# Shaping a nanobody against a peptidoglycan endopeptidase

The target is a peptidoglycan endopeptidase from Sphingomonas sp.

Target sequence: MSAVAGAVAVDRARALVGTRFRLQGRSREQGIDCLGLVLAAHGLPAGSGRRDYALRGVTRGEIEAGLVPWFRRIARTRVVPGDVLVLWAGPGVLHLGVASGDGMIHADVRHGVVERPGATPWPVVAVFRRRTRGI

Starting nanobody, numbered sequentially rather than by an antibody scheme: QVQLVESGGGLVQAGGSLRLSCAASGITISNVIVGWYRQAPGKERELVAGINGYTGNTYYADSVKGRFTISRDNAKNTVYLQMNSLKPEDTAVYYCAAAGIFGDSDKYWGQGTQVTVSS

Predicted complex (target, then binder):
């Protein structure tokens, strides 16, 4: 993924800030969830990688299997803007975010899509990068 | 039917300028991201500039910053690439491409326009 492609992905995610949260949601109009935000940021099909529509009980292996067709795993120390962050929020609770350079953009259950500056509120357990360089 | 038609390529001396156009039909450029790519012989296609039609934000590869400017004319449904201070290494086929912003995975490509920069 080029720096231009990363900046484009961040900008797509920013265009969705304020979109309400909807489990399995894939549109700005009806709402979006954490996977939906990642797919939209990277211009990927809405049905890509979808395996579980609950916020809890999704394993890390299930999340990663949904990402692997489109993303490759990256060392956690090498995050760049546009990368997908896999966050551990507690037992059986995983979230996804888009790295923004100064923080992340993610679909929060309570607040919808928000940009959070600074350190992530949860530990990052995996990082994934788009396999292609384009938009 | 979506079409992207590039124009404005040609032969130019180093230090010169060209303006590429990408005329779109079947899509509205304010609803998509438009990117300019280039591909030199034996090299991978590279994204050099982009514009988000919804936000208006623009993006440039380091190799072209300060020399290339992407812009748009919504009334003509056209995206432009102004290329100034051209160098021989800018020689490539230039393609425009359009992709969705909001969960739409459709991507469209033009047929390309040749840019050749002579020393």
């Amino acid at each position: 993924m080029s720096a231009v492609a990363g900046a484009v992905a961040v900008d797509r995610a920013r265009a969705l800030v304020g979109t309400r949260f909807r489990l399995q949601g894939r549109s700005r109009e009806q709402g979006i969830d954490c996977l939906g935000l990642v797919l939209a940021a990277h211009g990927l099909p809405a049905g890509s990688g979808r395996r579980d529509y609950a916020l809890r009980g999704v394993t890390r292996g299930e999340i990663e299997a949904g990402l692997v067709p489109w993303f490759r795993r990256i060392a956690r120390t090498r995050v760049v803007p546009g990368d997908v962050l896999v966050l551990w929020a507690g037992p059986g609770v995983l979230h996804l975010g888009v790295a923004s350079g100064d923080g992340m953009i993610h679909a929060d259950v309570r607040h919808g899509v928000v940009e959070r500056p600074g350190a992530t509120p949860w530990p990052v357990v995996a990082v994934f990068r788009r396999r292609t360089r384009g938009i | 039917q979506v079409q992207l038609v590039e124009s404005g390529g040609g032969l130019v001396q180093a230090g010169g300028s060209l303006r590429l156009s990408c005329a779109a039909s079947g899509i509205t450029i304010s609803n998509v991201i438009v990117g300019w790519y280039r591909q030199a012989p034996g090299k991978e296609r590279e994204l050099v500039a982009g514009i988000n039609g919804y936000t208006g934000n623009t993006y440039y590869a380091d190799s072209v910053k300060g020399r290339f400017t992407i812009s748009r004319d919504n009334a003509k449904n056209t995206v432009y690439l102004q290329m100034n201070s051209l160098k021989p290494e800018d020689t490539a086929v230039y393609y425009c491409a359009a992709a969705g912003i909001f969960g739409d995975s459709d991507k469209y490509w033009g047929q390309g326009t040749q840019v050749t920069v002579s020393s």

All structures here are predicted, and each outcome comes from comparing computed interfaces, not from measurement.

## CDR3 and its neighbours

Q: In the binder's CDR3 loop, Ala99 rests against target Ile135, and Phe102 against target Ala15 and Arg28. What does Ala99Leu/Phe102Tyr do?

A: The variant ranks far lower than the starting design, which remains the running best. It has no reliable placement on the target, so there are no contacts to show which swap is responsible.

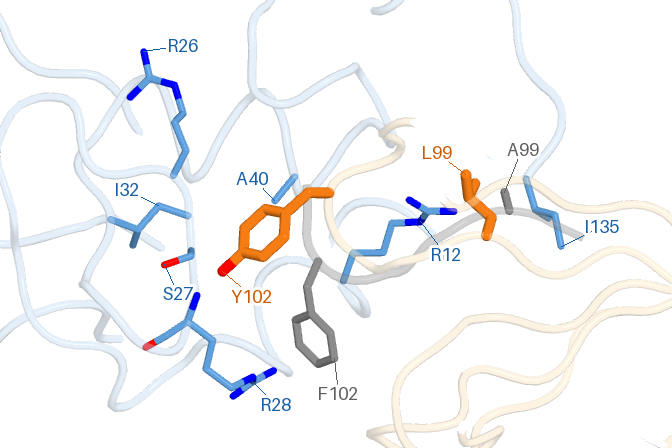
Ala99Leu/Phe102Tyr is shown with old side chains in gray, new ones in orange and target residues, including Arg12, Arg28 and Ile135, in blue. Each close-up shows one of several predicted models, with close polar atoms joined by dashes; the text counts only contacts that most of the models share.

Q: Binder Tyr54, in CDR2, only grazes target Arg28, which binder Phe102 also contacts. How does Tyr54Arg/Phe102Tyr fare?

A: The pair is predicted to be tolerated, with no real gain, and is not kept. Arg54 brushes target Ala15, and Tyr102 adds target Leu16 to the ring's contacts, while binder Thr55 loses its hydrogen bond to target Asp11. Gain and loss may cancel.

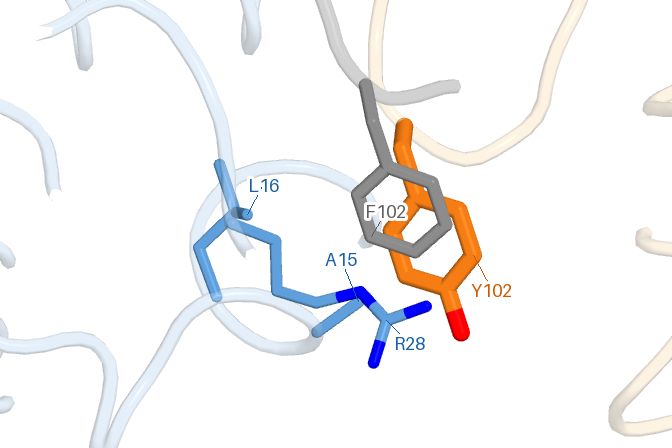
Phe102Tyr is shown with target Ala15, Leu16 and Arg28.

Q: Binder Tyr59, in CDR2, lies along target Ala7, Val8 and Asp11 and hydrogen-bonds to that aspartate. Binder Ile101 skims target Arg12 and Ala40. What follows from Tyr59Leu/Ile101Trp/Phe102Val?

A: Predicted binding is much weaker, with no dependable pose. Removing two aromatic rings from the target's helix is a plausible cause, though the bulky tryptophan could also contribute.

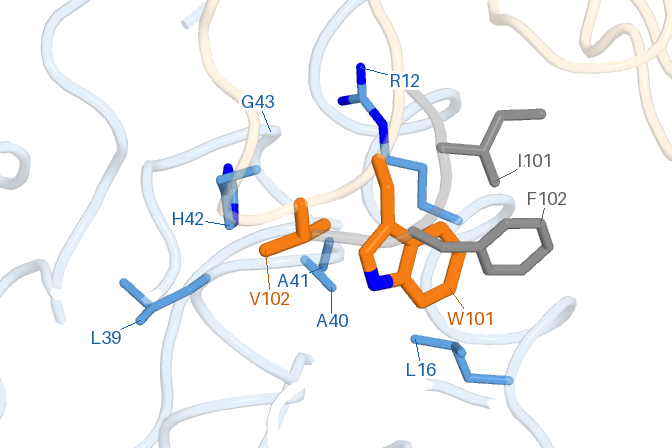
Ile101Trp/Phe102Val appears with target residues including Arg12, Leu16 and Ala40.

Q: In CDR3, binder Lys107 sits near another positive charge, target Arg130. What if it is removed and the lightly engaged Tyr54 replaced, in Tyr54Arg/Lys107Gly?

A: Computed binding goes down sharply, and the binder's position becomes uncertain. Arg54 was tolerated alongside Tyr102, so suspicion falls on the glycine, which may loosen the base of the loop.

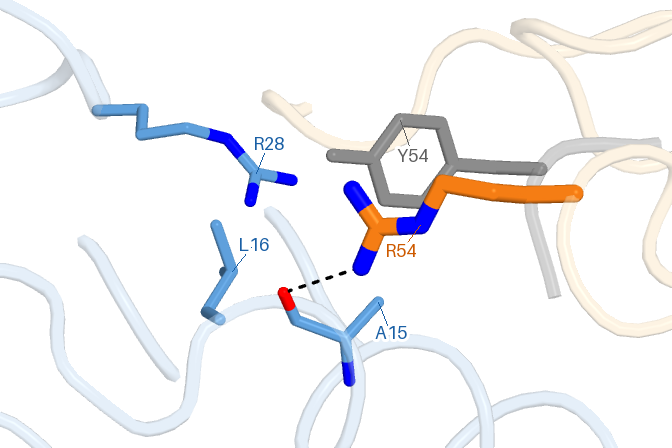
Tyr54Arg is drawn with target Ala15, Leu16 and Arg28.

Q: Binder Gly103 makes glancing contact with target Ala40 and Leu44, as Ile101 does with target Arg12 and Ala40. What comes of the more polar Ile101Lys/Gly103Ser?

A: The variant ranks about level with the running best and is not carried forward. The pose shifts: Lys101 makes a backbone hydrogen bond to target Arg12 but approaches the target's positive Arg28. Binder Asp104 gains a salt bridge to target Arg12, while binder Ile33 and Tyr37 lose contacts at the target's C-terminal tail. One set of contacts seems to be traded for another.

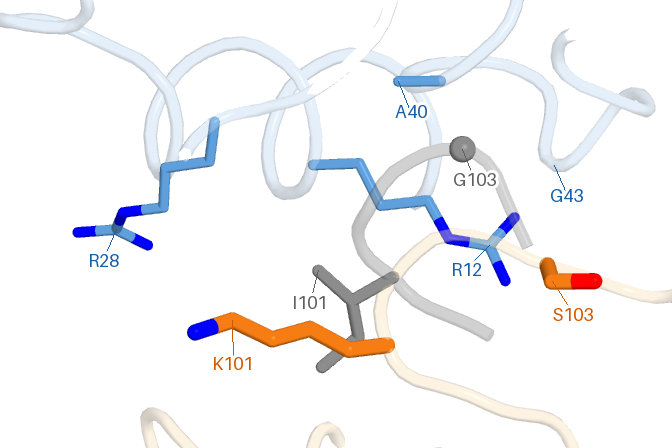
Ile101Lys/Gly103Ser is shown with target Arg12, Arg28, Ala40 and Gly43.

Q: Binder Thr55 hydrogen-bonds to target Asp11, Phe102 meets target Ala15 and Arg28, and Gly103 lies near target Ala40. How does Thr55Ser/Phe102Trp/Gly103Gln compare?

A: It is far inferior by the score, and no convincing complex emerges. Serine keeps a hydroxyl, so the added bulk in CDR3 is perhaps the likelier cause, but none of the swaps is isolated.

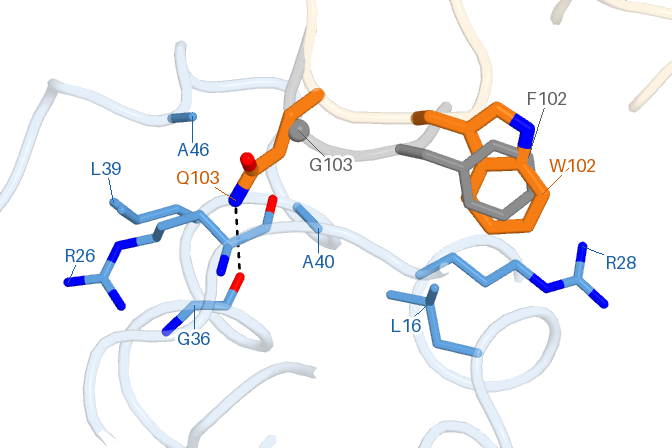
Phe102Trp/Gly103Gln appears with target residues including Leu16, Arg28 and Ala40.

## Along the target's first helix

Q: Binder Tyr59 covers target Ala7, Val8 and Asp11, whereas binder Asp104 has no consistent partner. What does Tyr59Asp/Asp104Ser do?

A: The pair is predicted to be highly damaging, leaving no trustworthy pose. Aspartate at 59 would give up the ring's packing and put a negative charge beside target Asp11, which probably repels it.

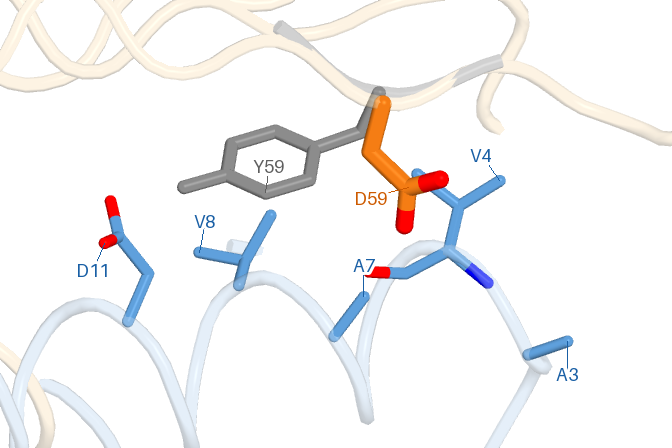
Tyr59Asp is drawn with target residues including Ala7, Val8 and Asp11.

Q: Binder Val34, in CDR1, just reaches target Ile135. What happens with Val34Ile/Phe102Met, which also replaces the ring against target Ala15 and Arg28?

A: This variant ranks much lower and cannot be placed reliably. Flexible methionine may be a poor substitute for a flat ring, although isoleucine could also disturb the nanobody's own packing.

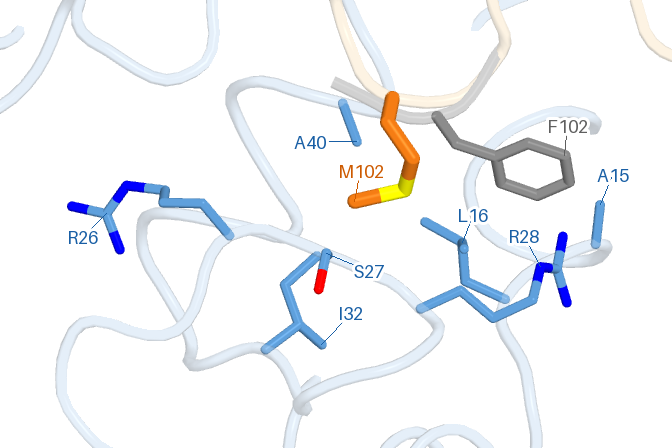
Phe102Met is shown with target residues including Ala15, Leu16 and Arg28.

Q: Tyr54Arg/Tyr59Phe/Phe102Tyr repeats the earlier pair of swaps near target Arg28 and removes the hydroxyl with which binder Tyr59 bonds to target Asp11. Where does it rank?

A: It ranks higher and becomes the running best, with all three swaps carried forward. Phe59 still lies against target Ala7, Val8 and Asp11, without the hydrogen bond. As before, Tyr102 reaches target Leu16 and binder Thr55 lets go of target Asp11. Binder Lys107 gains contact with target Ile135, and binder Ser105 loses target Pro45.

Because Tyr54Arg/Phe102Tyr alone changed little, Tyr59Phe makes the difference in this setting. A partly buried hydroxyl must shed water, and its hydrogen bond may not repay that cost.

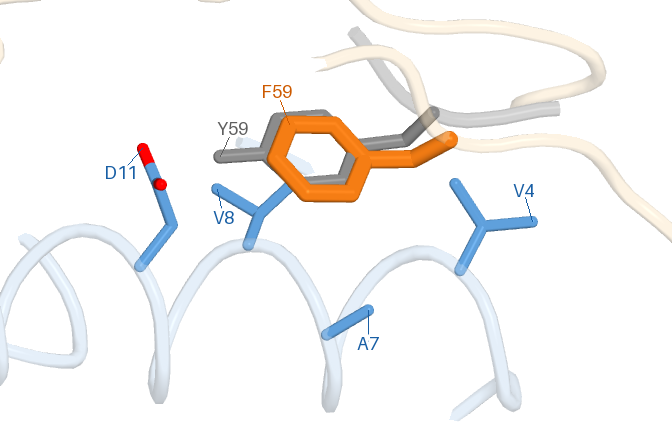
Tyr59Phe appears with target Val4, Ala7, Val8 and Asp11.

Q: In CDR2, binder Asn52 hydrogen-bonds to target Asp11, and Arg54 brushes target Ala15. What is the effect of Asn52Tyr/Arg54Tyr?

A: Computed binding falls steeply, and the pose is unresolved. Tyr54 was compatible with the starting complex, so Asn52Tyr is the stronger suspect: a large ring may not fit where a small amide meets the aspartate.

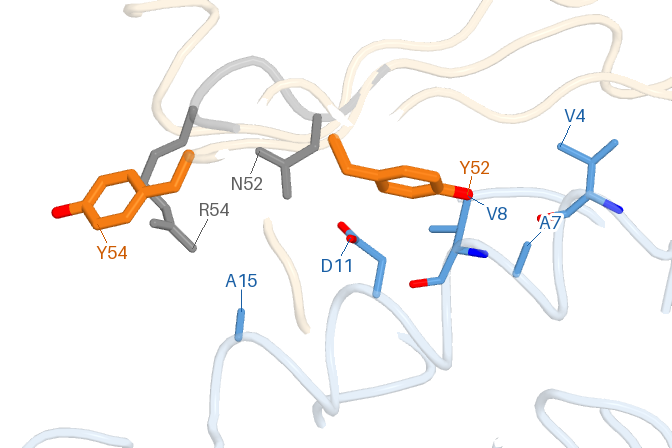
Asn52Tyr/Arg54Tyr is drawn with target residues including Val8, Asp11 and Ala15.

Q: Binder Ile33, in CDR1, nestles among target Val8, Arg12 and Ile135, with Val34 at the edge of that last residue. How does Ile33Met/Val34Trp fare?

A: Predicted binding is far weaker. Met33 keeps target Val8 and Arg12 but loses Ile135, and Trp34 finds no lasting partner. In the binder's framework, Tyr37 and Leu47 lose target Gly134, and Tyr37 loses its hydrogen bond to the backbone of target Ile135. The new side chains may unsettle this face while offering nothing in return.

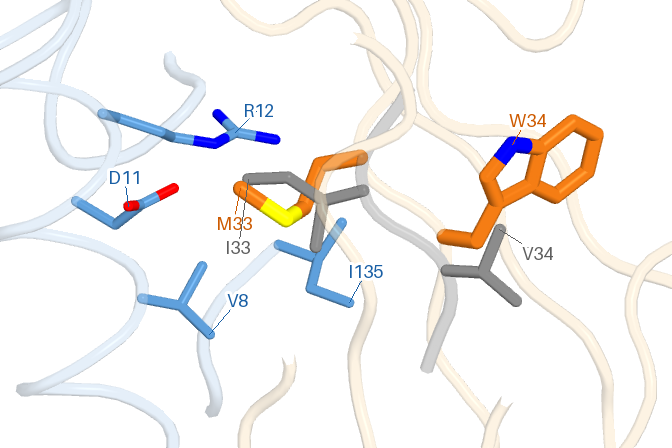
Ile33Met/Val34Trp is shown with target Val8, Asp11, Arg12 and Ile135.

Q: Binder Asn57, in CDR2, also hydrogen-bonds to target Asp11, and Ala99 touches target Ile135. What does Asn57Arg/Ala99Leu bring?

A: The pair is predicted to be advantageous, and this variant becomes the running best. The new side chains do not explain why: Arg57 gives up the hydrogen bond and sits near the target's positive Arg14, while Leu99 only grazes target Arg12.

The benefit may come from CDR3 settling differently, since binder Asp104 gains a backbone hydrogen bond to target Arg12 and binder Ser105 gains packing against target Leu44 and Pro45. Binder Ile33 and Tyr37 lose some packing meanwhile. Leu99 and Tyr102 did poorly together in the first variant, so their effect appears to depend on the CDR2 sequence.

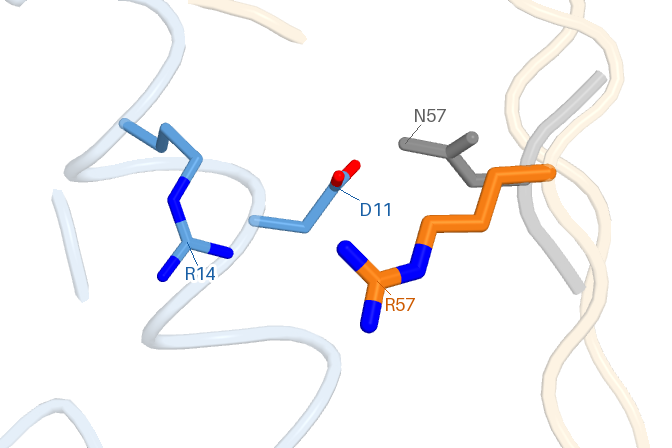
Asn57Arg appears with target Asp11 and Arg14.

## The CDR3 turn and the aromatic contacts

Q: Binder Gly100 makes a backbone hydrogen bond to target Arg12, and Gly103 lightly meets target Arg12, Ala40 and Gly43. What if both gain rings, in Gly100Phe/Gly103Tyr?

A: The variant ranks far below the running best, with no credible docking. Glycine allows tight turns and a close backbone approach, and large rings probably obstruct one or both.

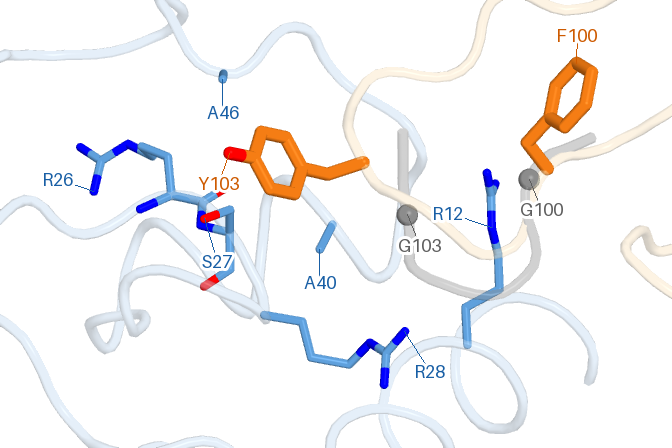
Gly100Phe/Gly103Tyr is drawn with target residues including Arg12, Arg28 and Ala40.

Q: Binder Phe59 lies on target Ala7, Val8 and Asp11, and Tyr102 on target Ala15, Leu16 and Arg28. How does Phe59Ile/Tyr102Ser compare?

A: Computed binding goes down a long way, and no pose can be trusted. Branched isoleucine and small serine likely cannot replace the broad surfaces of the rings, though their separate costs are unknown.

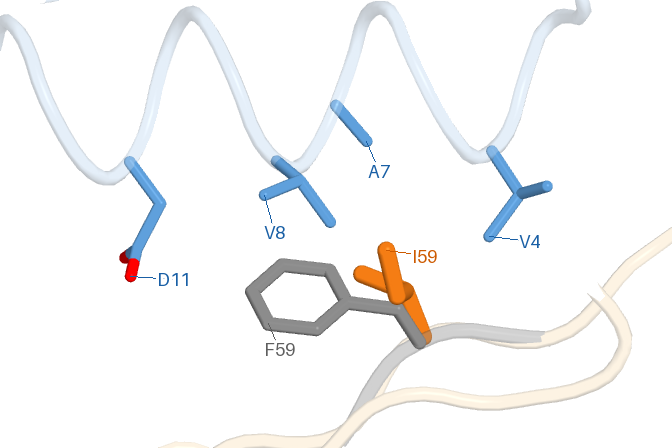
Phe59Ile is shown with target Val4, Ala7, Val8 and Asp11.

Q: Phe59Tyr/Tyr102Phe restores the starting rings at those same two patches. What is the result?

A: It is markedly inferior by the score. Tyr59 regains its hydrogen bond to target Asp11 and adds target Val4, and binder Arg57 now leans on Asp11. However, binder Asn52 loses its own bond to that aspartate, and Phe102 no longer reaches target Leu16. The hydroxyl at 59 may compete with Asn52 here, which would agree with the earlier benefit of Tyr59Phe, but either swap could contribute.

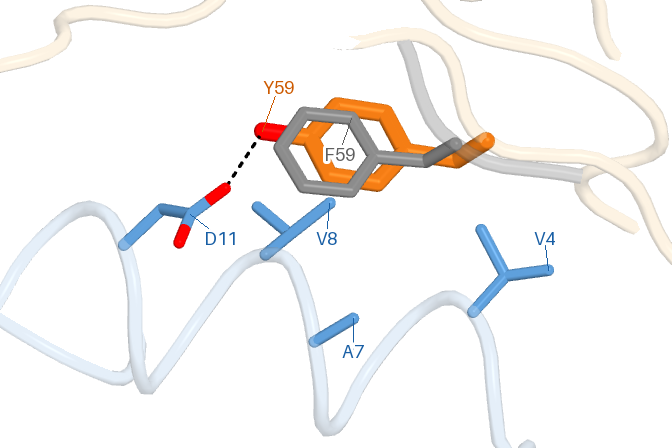
Phe59Tyr appears with target Val4, Ala7, Val8 and Asp11.

Q: Binder Ile33 presses against target Arg12, Leu99 skims it, and Tyr102 covers the patch around target Leu16. What does Ile33Asn/Leu99Asp/Tyr102Trp do?

A: Predicted binding is much weaker, without a well-defined complex. Aspartate could in principle pair with the arginine, but two polar swaps may cost hydrophobic packing, and tryptophan may be too large at 102.

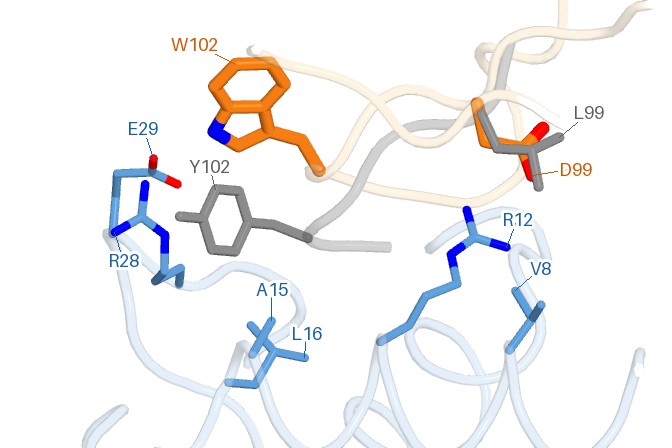
Leu99Asp/Tyr102Trp is drawn with target residues including Arg12, Leu16 and Arg28.

Q: Binder Ser105 sits against target Leu44 and Pro45, Arg54 near target Ala15, and Phe59 on the target's helix. How does Arg54Lys/Phe59Arg/Ser105Arg fare?

A: These swaps are predicted to be severely damaging, and the binder has no clear placement. Lysine at 54 keeps the charge, so the likelier trouble is putting long, charged arginines onto two largely nonpolar patches.

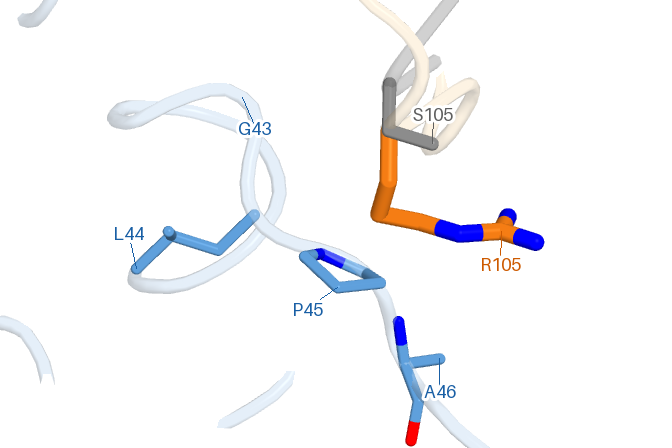
Ser105Arg is shown with target Gly43, Leu44, Pro45 and Ala46.

Q: Gly100Leu/Ser105Phe puts hydrophobic side chains where the binder's backbone bonds to target Arg12 and where its serine meets target Leu44 and Pro45. Where does it rank?

A: It ranks far lower, with no dependable pose. Leucine may distort the turn at 100, or phenylalanine may need more room than the target's loop offers.

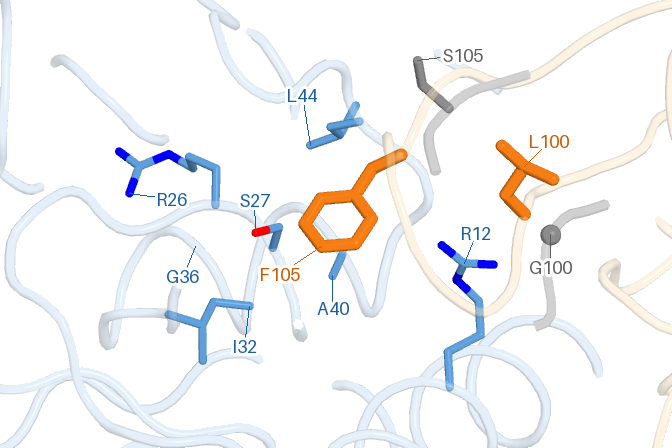
Gly100Leu/Ser105Phe appears with target residues including Arg12, Ala40 and Leu44.

## The whole interface

The best design overall carries Tyr54Arg/Asn57Arg/Tyr59Phe/Ala99Leu/Phe102Tyr. It ranks far higher than the start, and its interface is predicted with confidence.

Final sequence: QVQLVESGGGLVQAGGSLRLSCAASGITISNVIVGWYRQAPGKERELVAGINGRTGRTFYADSVKGRFTISRDNAKNTVYLQMNSLKPEDTAVYYCAALGIYGDSDKYWGQGTQVTVSS

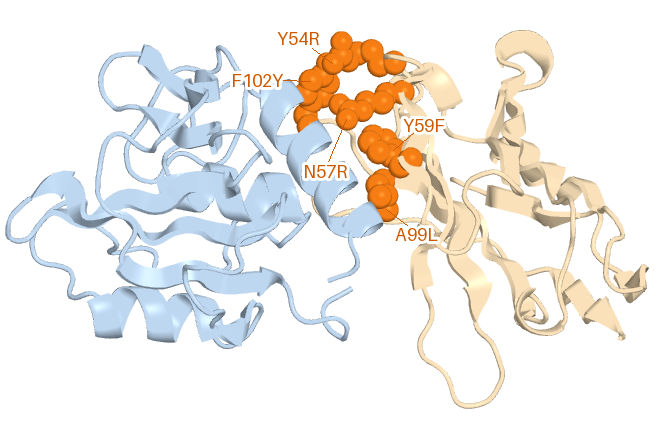
The final complex is shown with the target in pale blue, the binder in pale orange and the side chains that differ from the start as orange spheres.

The predictions favor two aromatic rings along the target's first helix. Binder position 59 does best as phenylalanine, over target Ala7, Val8 and Asp11. Tyrosine at 102 spans target Ala15, Leu16 and Arg28, although an advantage over phenylalanine is never isolated.

Around these rings, the favored design keeps a small polar Asn52 bonded to target Asp11. It holds target Arg12 with hydrophobic Ile33 and backbone hydrogen bonds from Gly100 and Asp104, and sets a small Ser105 against target Leu44 and Pro45. In the binder's framework, Leu47 meets target Val4 and Glu44 forms a salt bridge with target Arg133. Binder Arg57 and Leu99 are supported only as a pair, and Arg54 shows no benefit of its own.

The predictions disfavor variants that remove a ring at binder position 59 or 102, put tryptophan at 34 or 102, place glycine at 107, or add large side chains at 52, 100, 103 or 105. Each of those swaps comes with others, so these cautions apply most firmly to the combinations tried.